The starting design was a 66-residue minibinder that laid its first strand alongside a strand of the target, a class I SAM-dependent methyltransferase from Pseudoramibacter, with its first helix covering the neighbouring surface. All structures and outcomes described here were computed, and none was confirmed by experiment.

Target sequence: MLERMNDSHGPMTQWALSHLQFGEKDRVLDIGCGGGACIARLSTMVKDGTFVGIDYAKTSVEATRQFNQALIDAGKLEVIEASVSDMPFADDTFDKIVTVESYYFWPDFETDMQEVYRVLKPSGHFLLIAEVYDHVGLPQSVLDNIQAYEMRNLDLDGFIDVFEKTGFADIAIHVKPGERWIAVEGIKA

Starting binder sequence: MSEEALENLRNILLYYIIVAKGRDIKLIPYIPNTPEAIKEGEEIIEELDKLFPGRLKGVELIPVDD

Predicted structure:
């Protein structure tokens, strides 16, 4: 609920998604769709696109459906209760995959990244978006949350290592100095 | 840009120089779209390029409006 009540991630998400060049009819996966704000934003950016949201939490799935009911009614959105660790999709399904403020809670980040790679199409882009990385300079309230929720917290080397081991090419690290926003991008060759 | 943002930019660039050696990794810092911030960012890049020639070829500063 902290993440949902603080879903003012809007500025960070808008900043991060602007780094991707969407095709008009892209099929886009949002891993950890939360309350559905990222999907709603994606729908304004990719007007002829189709969207899939997954979340492990039933309450998040229901909230995303309610928030985006018009997209569901139009046949443009499906929301599924699923784990990133075992996604119910075929290989090479999505043109783009995004995840916002979710990687902290993935059960096994390195293995889960293999599932992301599997369902991404060749030439597809994956974008991982976060505002909590590297402990240096983080407010005490954030450090308390990391401990309390057993959140994963990587630095730049950690992101690069996992993206490379997964097999991503053309790895790009987008940062906004002063805001501590990071968006790590990789391409399936 | 603020002193904190400048220090953050410098530290990110130094870390990138260490980590990206021999790897095909891009770093794309987004800075304020003001003449002052652009000049400050370019000066840091020039300074570090003198110290570590060729190590910042994967870096692209992008000015953005907030």
């Amino acid at each position: 609920m902290l993440e949902r009540m603080n879903d003012s991630h809007g500025p960070m998400t808008q900043w991060a998604l602007s780094h991707l060049q969407f095709g008009e009819k892209d099929r886009v996966l949002d891993i950890g769709c939360g309350g559905g704000a990222c999907i709603a934003r994606l729908s304004t950016m990719v007007k002829d696109g189709t969207f899939v949201g997954i979340d492990y939490a039933k309450t998040s799935v229901e909230a995303t459906r309610q928030f985006n009911q018009a997209l569901i009614d139009a046949g443009k959105l499906e929301v599924i209760e699923a784990s990133v660790s075992d996604m119910p999709f075929a290989d090479d399904t999505f043109d783009k995959i995004v995840t916002v403020e979710s990687y902290y809670f993935w059960p096994d980040f390195e293995t889960d990244m293999q599932e992301v790679y599997r369902v991404l199409k060749p030439s597809g882009h994956f974008l991982l978006i976060a505002e909590v990385y590297d402990h240096v300079g983080l407010p005490q309230s954030v450090l308390d949350n990391i401990q309390a929720y057993e959140m994963r917290n990587l630095d730049l080397d950690g992101f690069i290592d996992v993206f490379e081991k997964t097999g991503f090419a053309d790895i790009a690290i987008h940062v906004k100095p002063g805001e501590r926003w990071i968006a790590v991008e990789g391409i399936k060759a | 840009m603020s002193e904190e943002a400048l220090e953050n930019l410098r530290n990110i660039l130094l870390y990138y120089i260490i980590v990206a050696k021999g790897r095909d990794i891009k770093l794309i810092p987004y800075i304020p779209n003001t003449p002052e911030a652009i000049k400050e960012g370019e000066e840091i890049i020039e300074e570090l390029d003198k110290l570590f020639p060729g190590r910042l070829k994967g870096v692209e500063l992008i000015p953005v409006d907030d």

Binder residues Lys26, Ile28 and Tyr30 formed backbone hydrogen bonds along the target's Ile171, Ile173 and Val175. In the preceding binder loop, Arg23 made salt bridges with target Asp157 and Glu164, while Ile25 lay among target Ile160, Ile171 and Ile173. The binder's helix ran from target Pro177 across to Asp155, Leu156 and Asp157. This design served as the initial running best.

Trial 1 combined Ala5→Lys, Ile12→Thr and Lys26→Asp, and the prediction was that binding weakened greatly. Binder Asp26 preserved the backbone pairing, but residue 12 moved from target Val175 to Pro177, and other helix contacts rearranged. A less hydrophobic helix face or a new acid near target Asp170 could have been responsible, although the replacements were not separated.

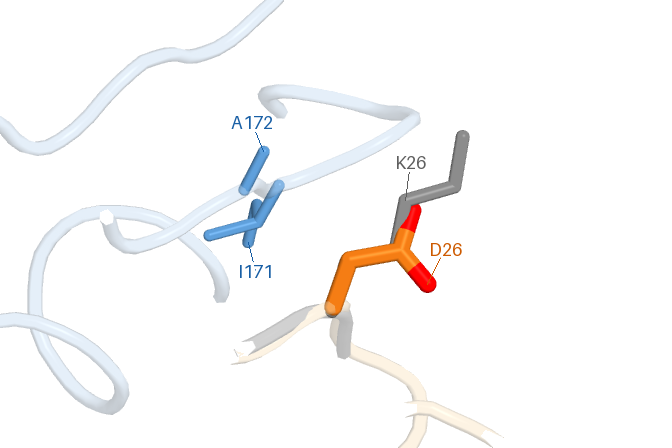
Lys26→Asp beside target Ile171 and Ala172, with the old side chain in gray, the new one in orange and target residues in blue. Throughout, dashed lines are the polar contacts of just the one model drawn; some don't hold up in repeat predictions, and the text doesn't count them.

In trial 2, Val19→Ile, Arg23→Met and Lys26→Val sharply reduced predicted affinity. The variant could not be placed reliably, so its contacts were unknown. Methionine could not have reproduced the binder arginine's salt bridges to target Asp157 and Glu164, which was one plausible contribution.

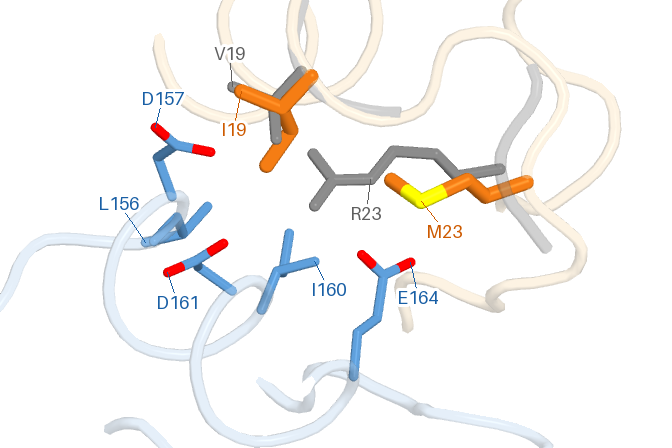
Val19→Ile and Arg23→Met laid onto the earlier design's pose, near target Asp157, Ile160 and Glu164.

With Ile28→Met in trial 3, the binder's modelled hold loosened considerably. Methionine retained the backbone bonds to target Ile173 and Val175 and still rested against His174, so the contacts did not explain the loss. The β-branched isoleucine may have supported the strand conformation better.

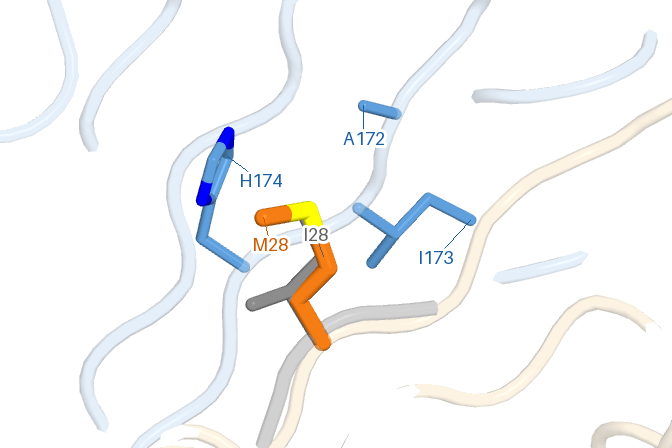
Ile28→Met beside target Ala172, Ile173 and His174.

After Arg23→Leu, Lys26→Met and Pro29→Leu in trial 4, predicted binding was much reduced. Binder Leu23 merely grazed target Glu164, forfeiting the salt bridges, and Leu29 reached target Val175 but no longer Pro177. The binder's backbone bonds at position 26 survived, suggesting that strand pairing could not make up for the side-chain losses.

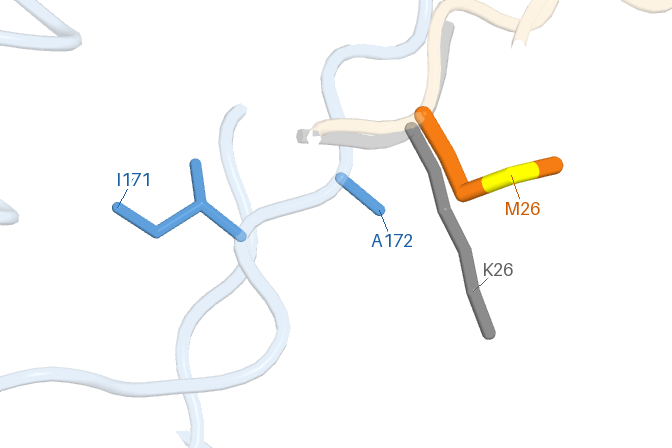
Lys26→Met beside target Ile171 and Ala172.

Trial 5 introduced Ile25→Glu, which was expected to weaken binding severely. No dependable pose emerged. The original isoleucine had occupied a hydrophobic patch formed by target Ile160, Ile171 and Ile173, where burying a carboxylate would probably be costly, particularly with target Glu164 nearby.

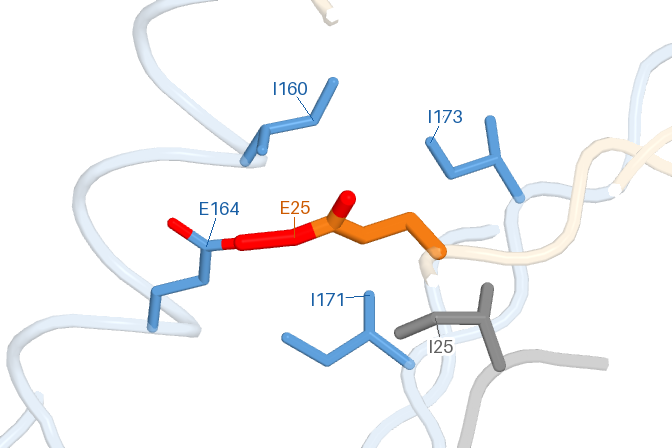
Ile25→Glu with target Ile160, Glu164, Ile171 and Ile173.

The Asp24→Glu replacement in trial 6 reduced computed affinity. Binder Asp24 had lain close to the similarly charged target Asp170, whereas glutamate only brushed target Ile171. Lengthening the side chain kept the negative charge and added no substantial contact, but why it fared worse was unclear.

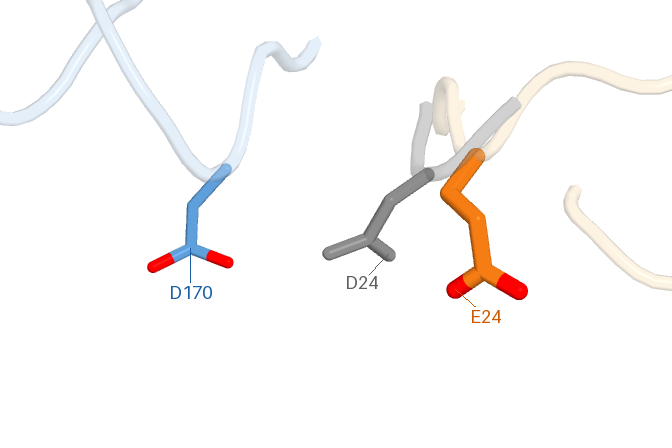
Asp24→Glu near target Asp170.

With Leu27→Ile, Tyr30→Gln and Asp66→Tyr in trial 7, the predicted hold slackened markedly. Binder Ile27 still met target Ile173. Gln30 kept its backbone bond and leaned on target Lys176, but lost the tyrosine's interactions with target Trp15, His19 and His174. The salt bridge from binder Asp66 to Lys176 also disappeared, so either loss may have contributed.

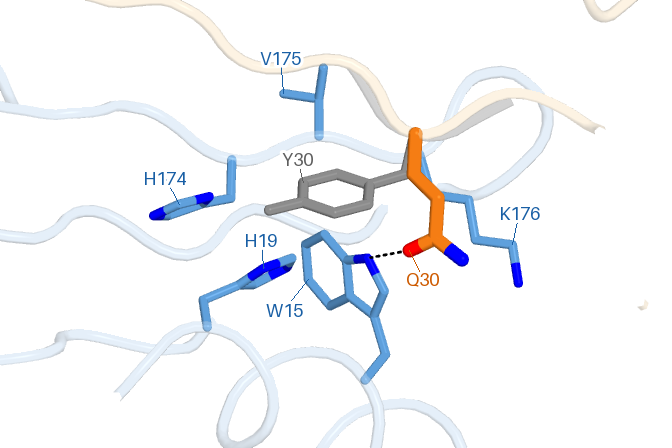
Tyr30→Gln with target Trp15, His19, His174 and Lys176.

Following Asn8→Glu, Arg23→Asn and Pro29→Val in trial 8, computed binding was far weaker. The binder adopted a different pose, in which none of the new residues touched the target consistently. Their predecessors had engaged target Pro177, Asp157 and Glu164, contacts that may together have set the binder's orientation.

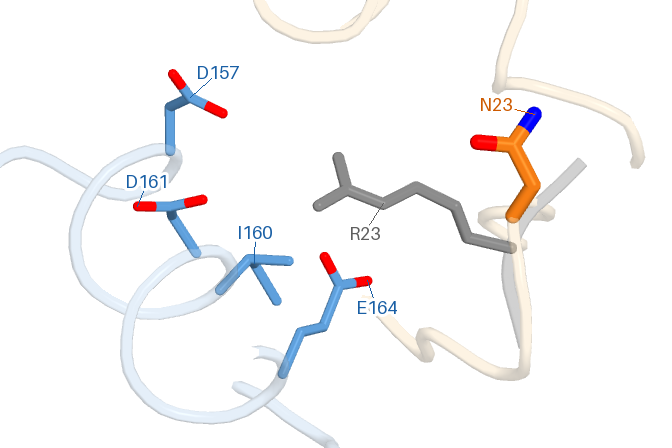
Arg23→Asn with target Asp157, Ile160, Asp161 and Glu164.

For Ile25→Met, Leu27→Glu and Ile28→Leu in trial 9, the expectation was a large loss of binding. The position of the variant remained uncertain. Glutamate introduced charge where binder Leu27 had covered target Ile173, while the other replacements removed β-branched residues in and beside the pairing strand. Any of these could have disturbed the fit.

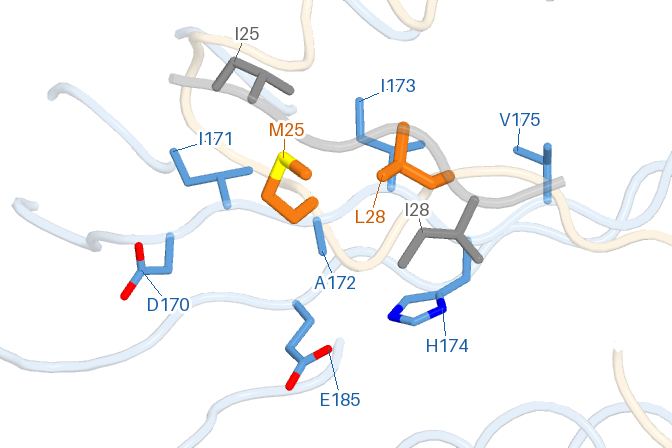
Ile25→Met and Ile28→Leu laid onto the earlier design's pose, along target residues Asp170 to Val175.

The Tyr30→Trp replacement in trial 10 greatly lowered predicted affinity. Tryptophan still lay against target Trp15 and His19 and hydrogen-bonded to His174 and the Val175 backbone. However, it lost the hydrogen bond to His19 and the packing against His174, which suggested that the larger ring suited this site poorly.

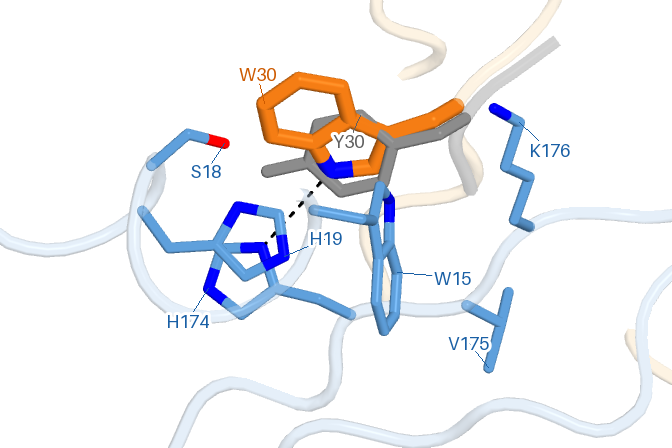
Tyr30→Trp among target Trp15, Ser18, His19 and His174.

With Leu9→Glu, Leu27→Ile and Pro29→Asn in trial 11, the modelled hold became much looser. No trustworthy arrangement of the complex was obtained. Binder Leu9 and Pro29 had both rested on target Pro177, and polar replacements may have been poor partners for that nonpolar ring. A contribution from Ile27 could not be excluded.

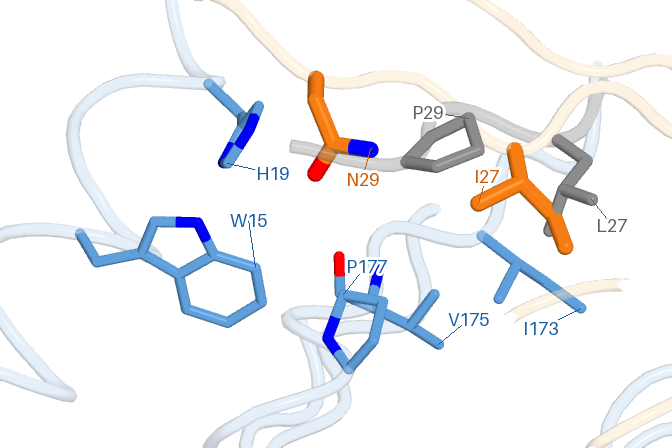
Leu27→Ile and Pro29→Asn near target Ile173, Val175 and Pro177.

After Tyr30→Phe in trial 12, predicted binding fell steeply. Phenylalanine preserved the backbone bond and the ring contacts with target Trp15, His19 and His174, but had no hydroxyl to hydrogen-bond with the histidines. Together with the tryptophan result, this implied that the site favored tyrosine's particular combination of ring shape and polar tip.

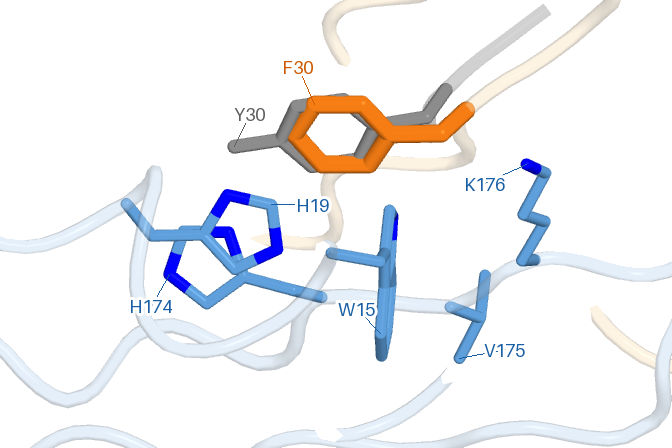
Tyr30→Phe among target Trp15, His19 and His174.

Trial 13 introduced Ile12→Trp, and the prediction was that binding stayed about the same. The larger side chain reached target Leu156 and Ile182 as well as Val175, but binder Tyr15 lost its hydrogen bond to target Asp155 and its contact with Leu156. Gains and losses may have cancelled, and the replacement was not retained.

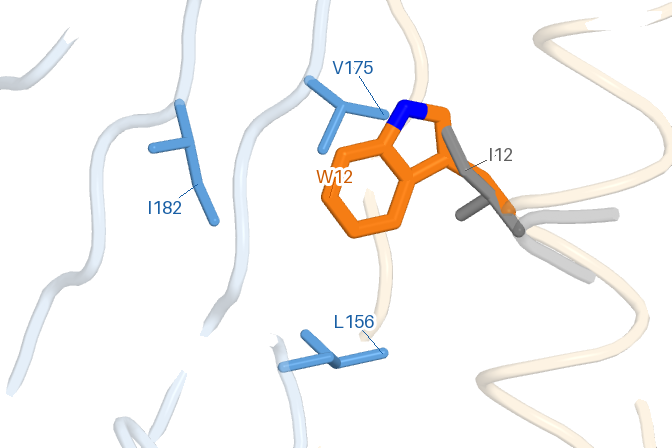
Ile12→Trp with target Leu156, Val175 and Ile182.

In trial 14, Asp24→Asn, Ile25→Leu and Lys26→Glu strongly reduced computed affinity. The binder shifted, its Leu25 kept only Ile160 of the target's hydrophobic patch, and its Glu26 no longer paired with target Ile171 and Ile173. Any benefit from removing the charge near target Asp170 was apparently outweighed.

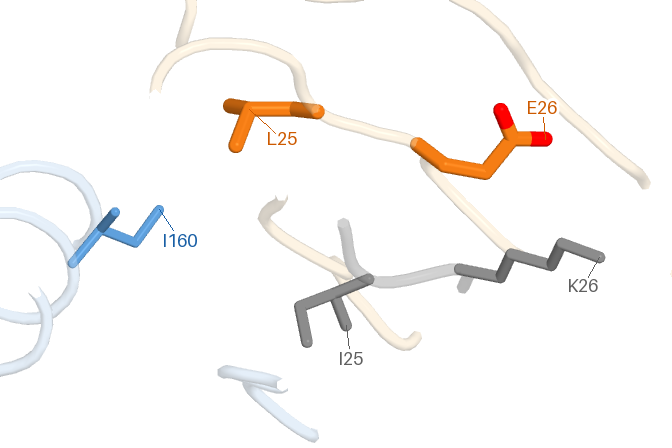
Ile25→Leu and Lys26→Glu with target Ile160, the old binder laid onto the new pose.

With Lys21→Thr in trial 15, the predicted hold tightened, and the variant became the running best. Neither residue made lasting contact with the target from this loop position, but a salt bridge appeared elsewhere, between binder Glu4 and target Arg180. The benefit was presumably indirect, perhaps arising through the shape of the loop joining helix and strand.

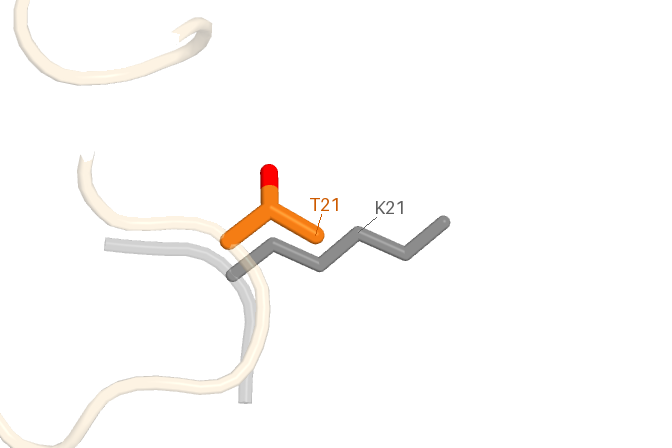
Lys21→Thr, with no target residue near enough to be drawn.

After Lys26→Arg in trial 16, made on the design carrying Thr21, computed binding was essentially unchanged, and lysine was kept. Arginine made the same backbone bonds to target Ile171 and Ile173 and the same contact with Ala172. Either long, positively charged side chain therefore seemed acceptable here.

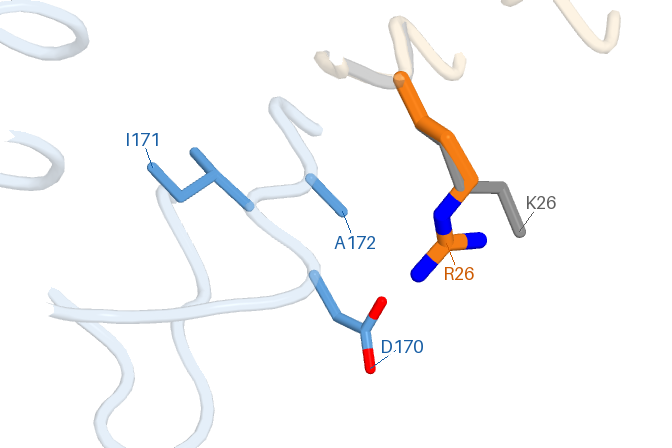
Lys26→Arg beside target Asp170, Ile171 and Ala172.

In trial 17, Arg55→Gln was expected to leave binding much as it was, and it was not carried forward. Neither side chain engaged the target steadily. The bridge between binder Glu4 and target Arg180 vanished without evident cost, casting doubt on it as the explanation for the gain with Thr21.

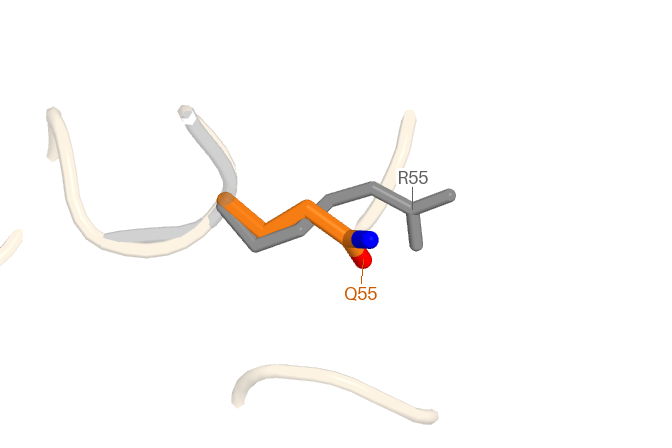
Arg55→Gln, with no target residue within drawing range.

The Tyr15→His, Leu51→Glu and Val64→Ile replacements in trial 18 enhanced predicted affinity, and all entered the running best. Binder His15 stayed against target Asp155 and Leu156, though without the tyrosine's hydrogen bond. Binder Ile64 gained contact with target Lys176, while position 51 still had no stable partner on the target. The added packing may have helped, but no single replacement could be credited.

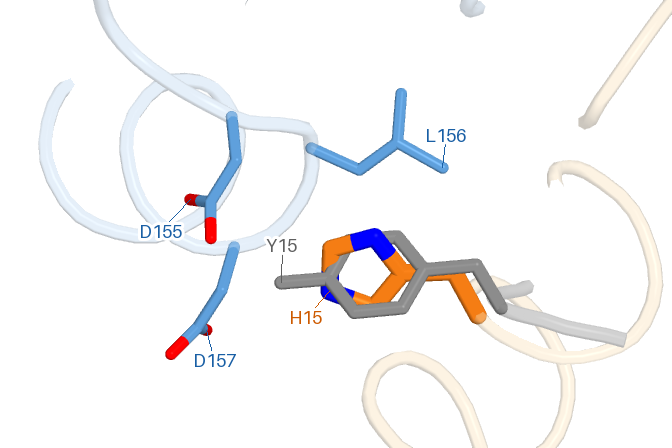
Tyr15→His beside target Asp155, Leu156 and Asp157.

The best design overall thus carried Lys21→Thr, Tyr15→His, Leu51→Glu and Val64→Ile, and was predicted to bind far better than the start. Its confidently modelled interface preserved binder residues Arg23 to Tyr30, and did not include the earlier salt bridges from binder Glu4 or Asp66.

Final binder sequence: MSEEALENLRNILLHYIIVATGRDIKLIPYIPNTPEAIKEGEEIIEELDKEFPGRLKGVELIPIDD

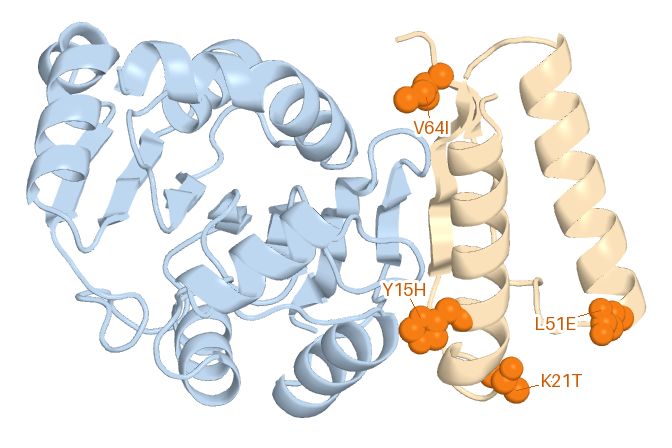
The whole final complex, with the target in pale blue, the binder in pale orange and side chains that differ from the start as orange spheres.

Taken together, the predictions favored a binder strand paired with target Ile171 to Val175 and secured by side chains at both ends. Single replacements gave the clearest preferences: a hydrophobic residue such as isoleucine at binder position 25 for the target's isoleucine patch, isoleucine over methionine at 28, aspartate over glutamate at 24, and tyrosine at 30 to hydrogen-bond with target His19 and His174. Binder position 26 accepted lysine or arginine, and position 12 isoleucine or tryptophan. Combined replacements suggested, less firmly, keeping binder Arg23 opposite target Asp157 and Glu164, and nonpolar residues at binder positions 9, 27 and 29. The predictions disfavored acids on the hydrophobic contact face and even conservative aromatic replacements of binder Tyr30. They favored leaving this core intact and making changes around it, with Thr21 in the binder's loop and His15, Glu51 and Ile64 as a set.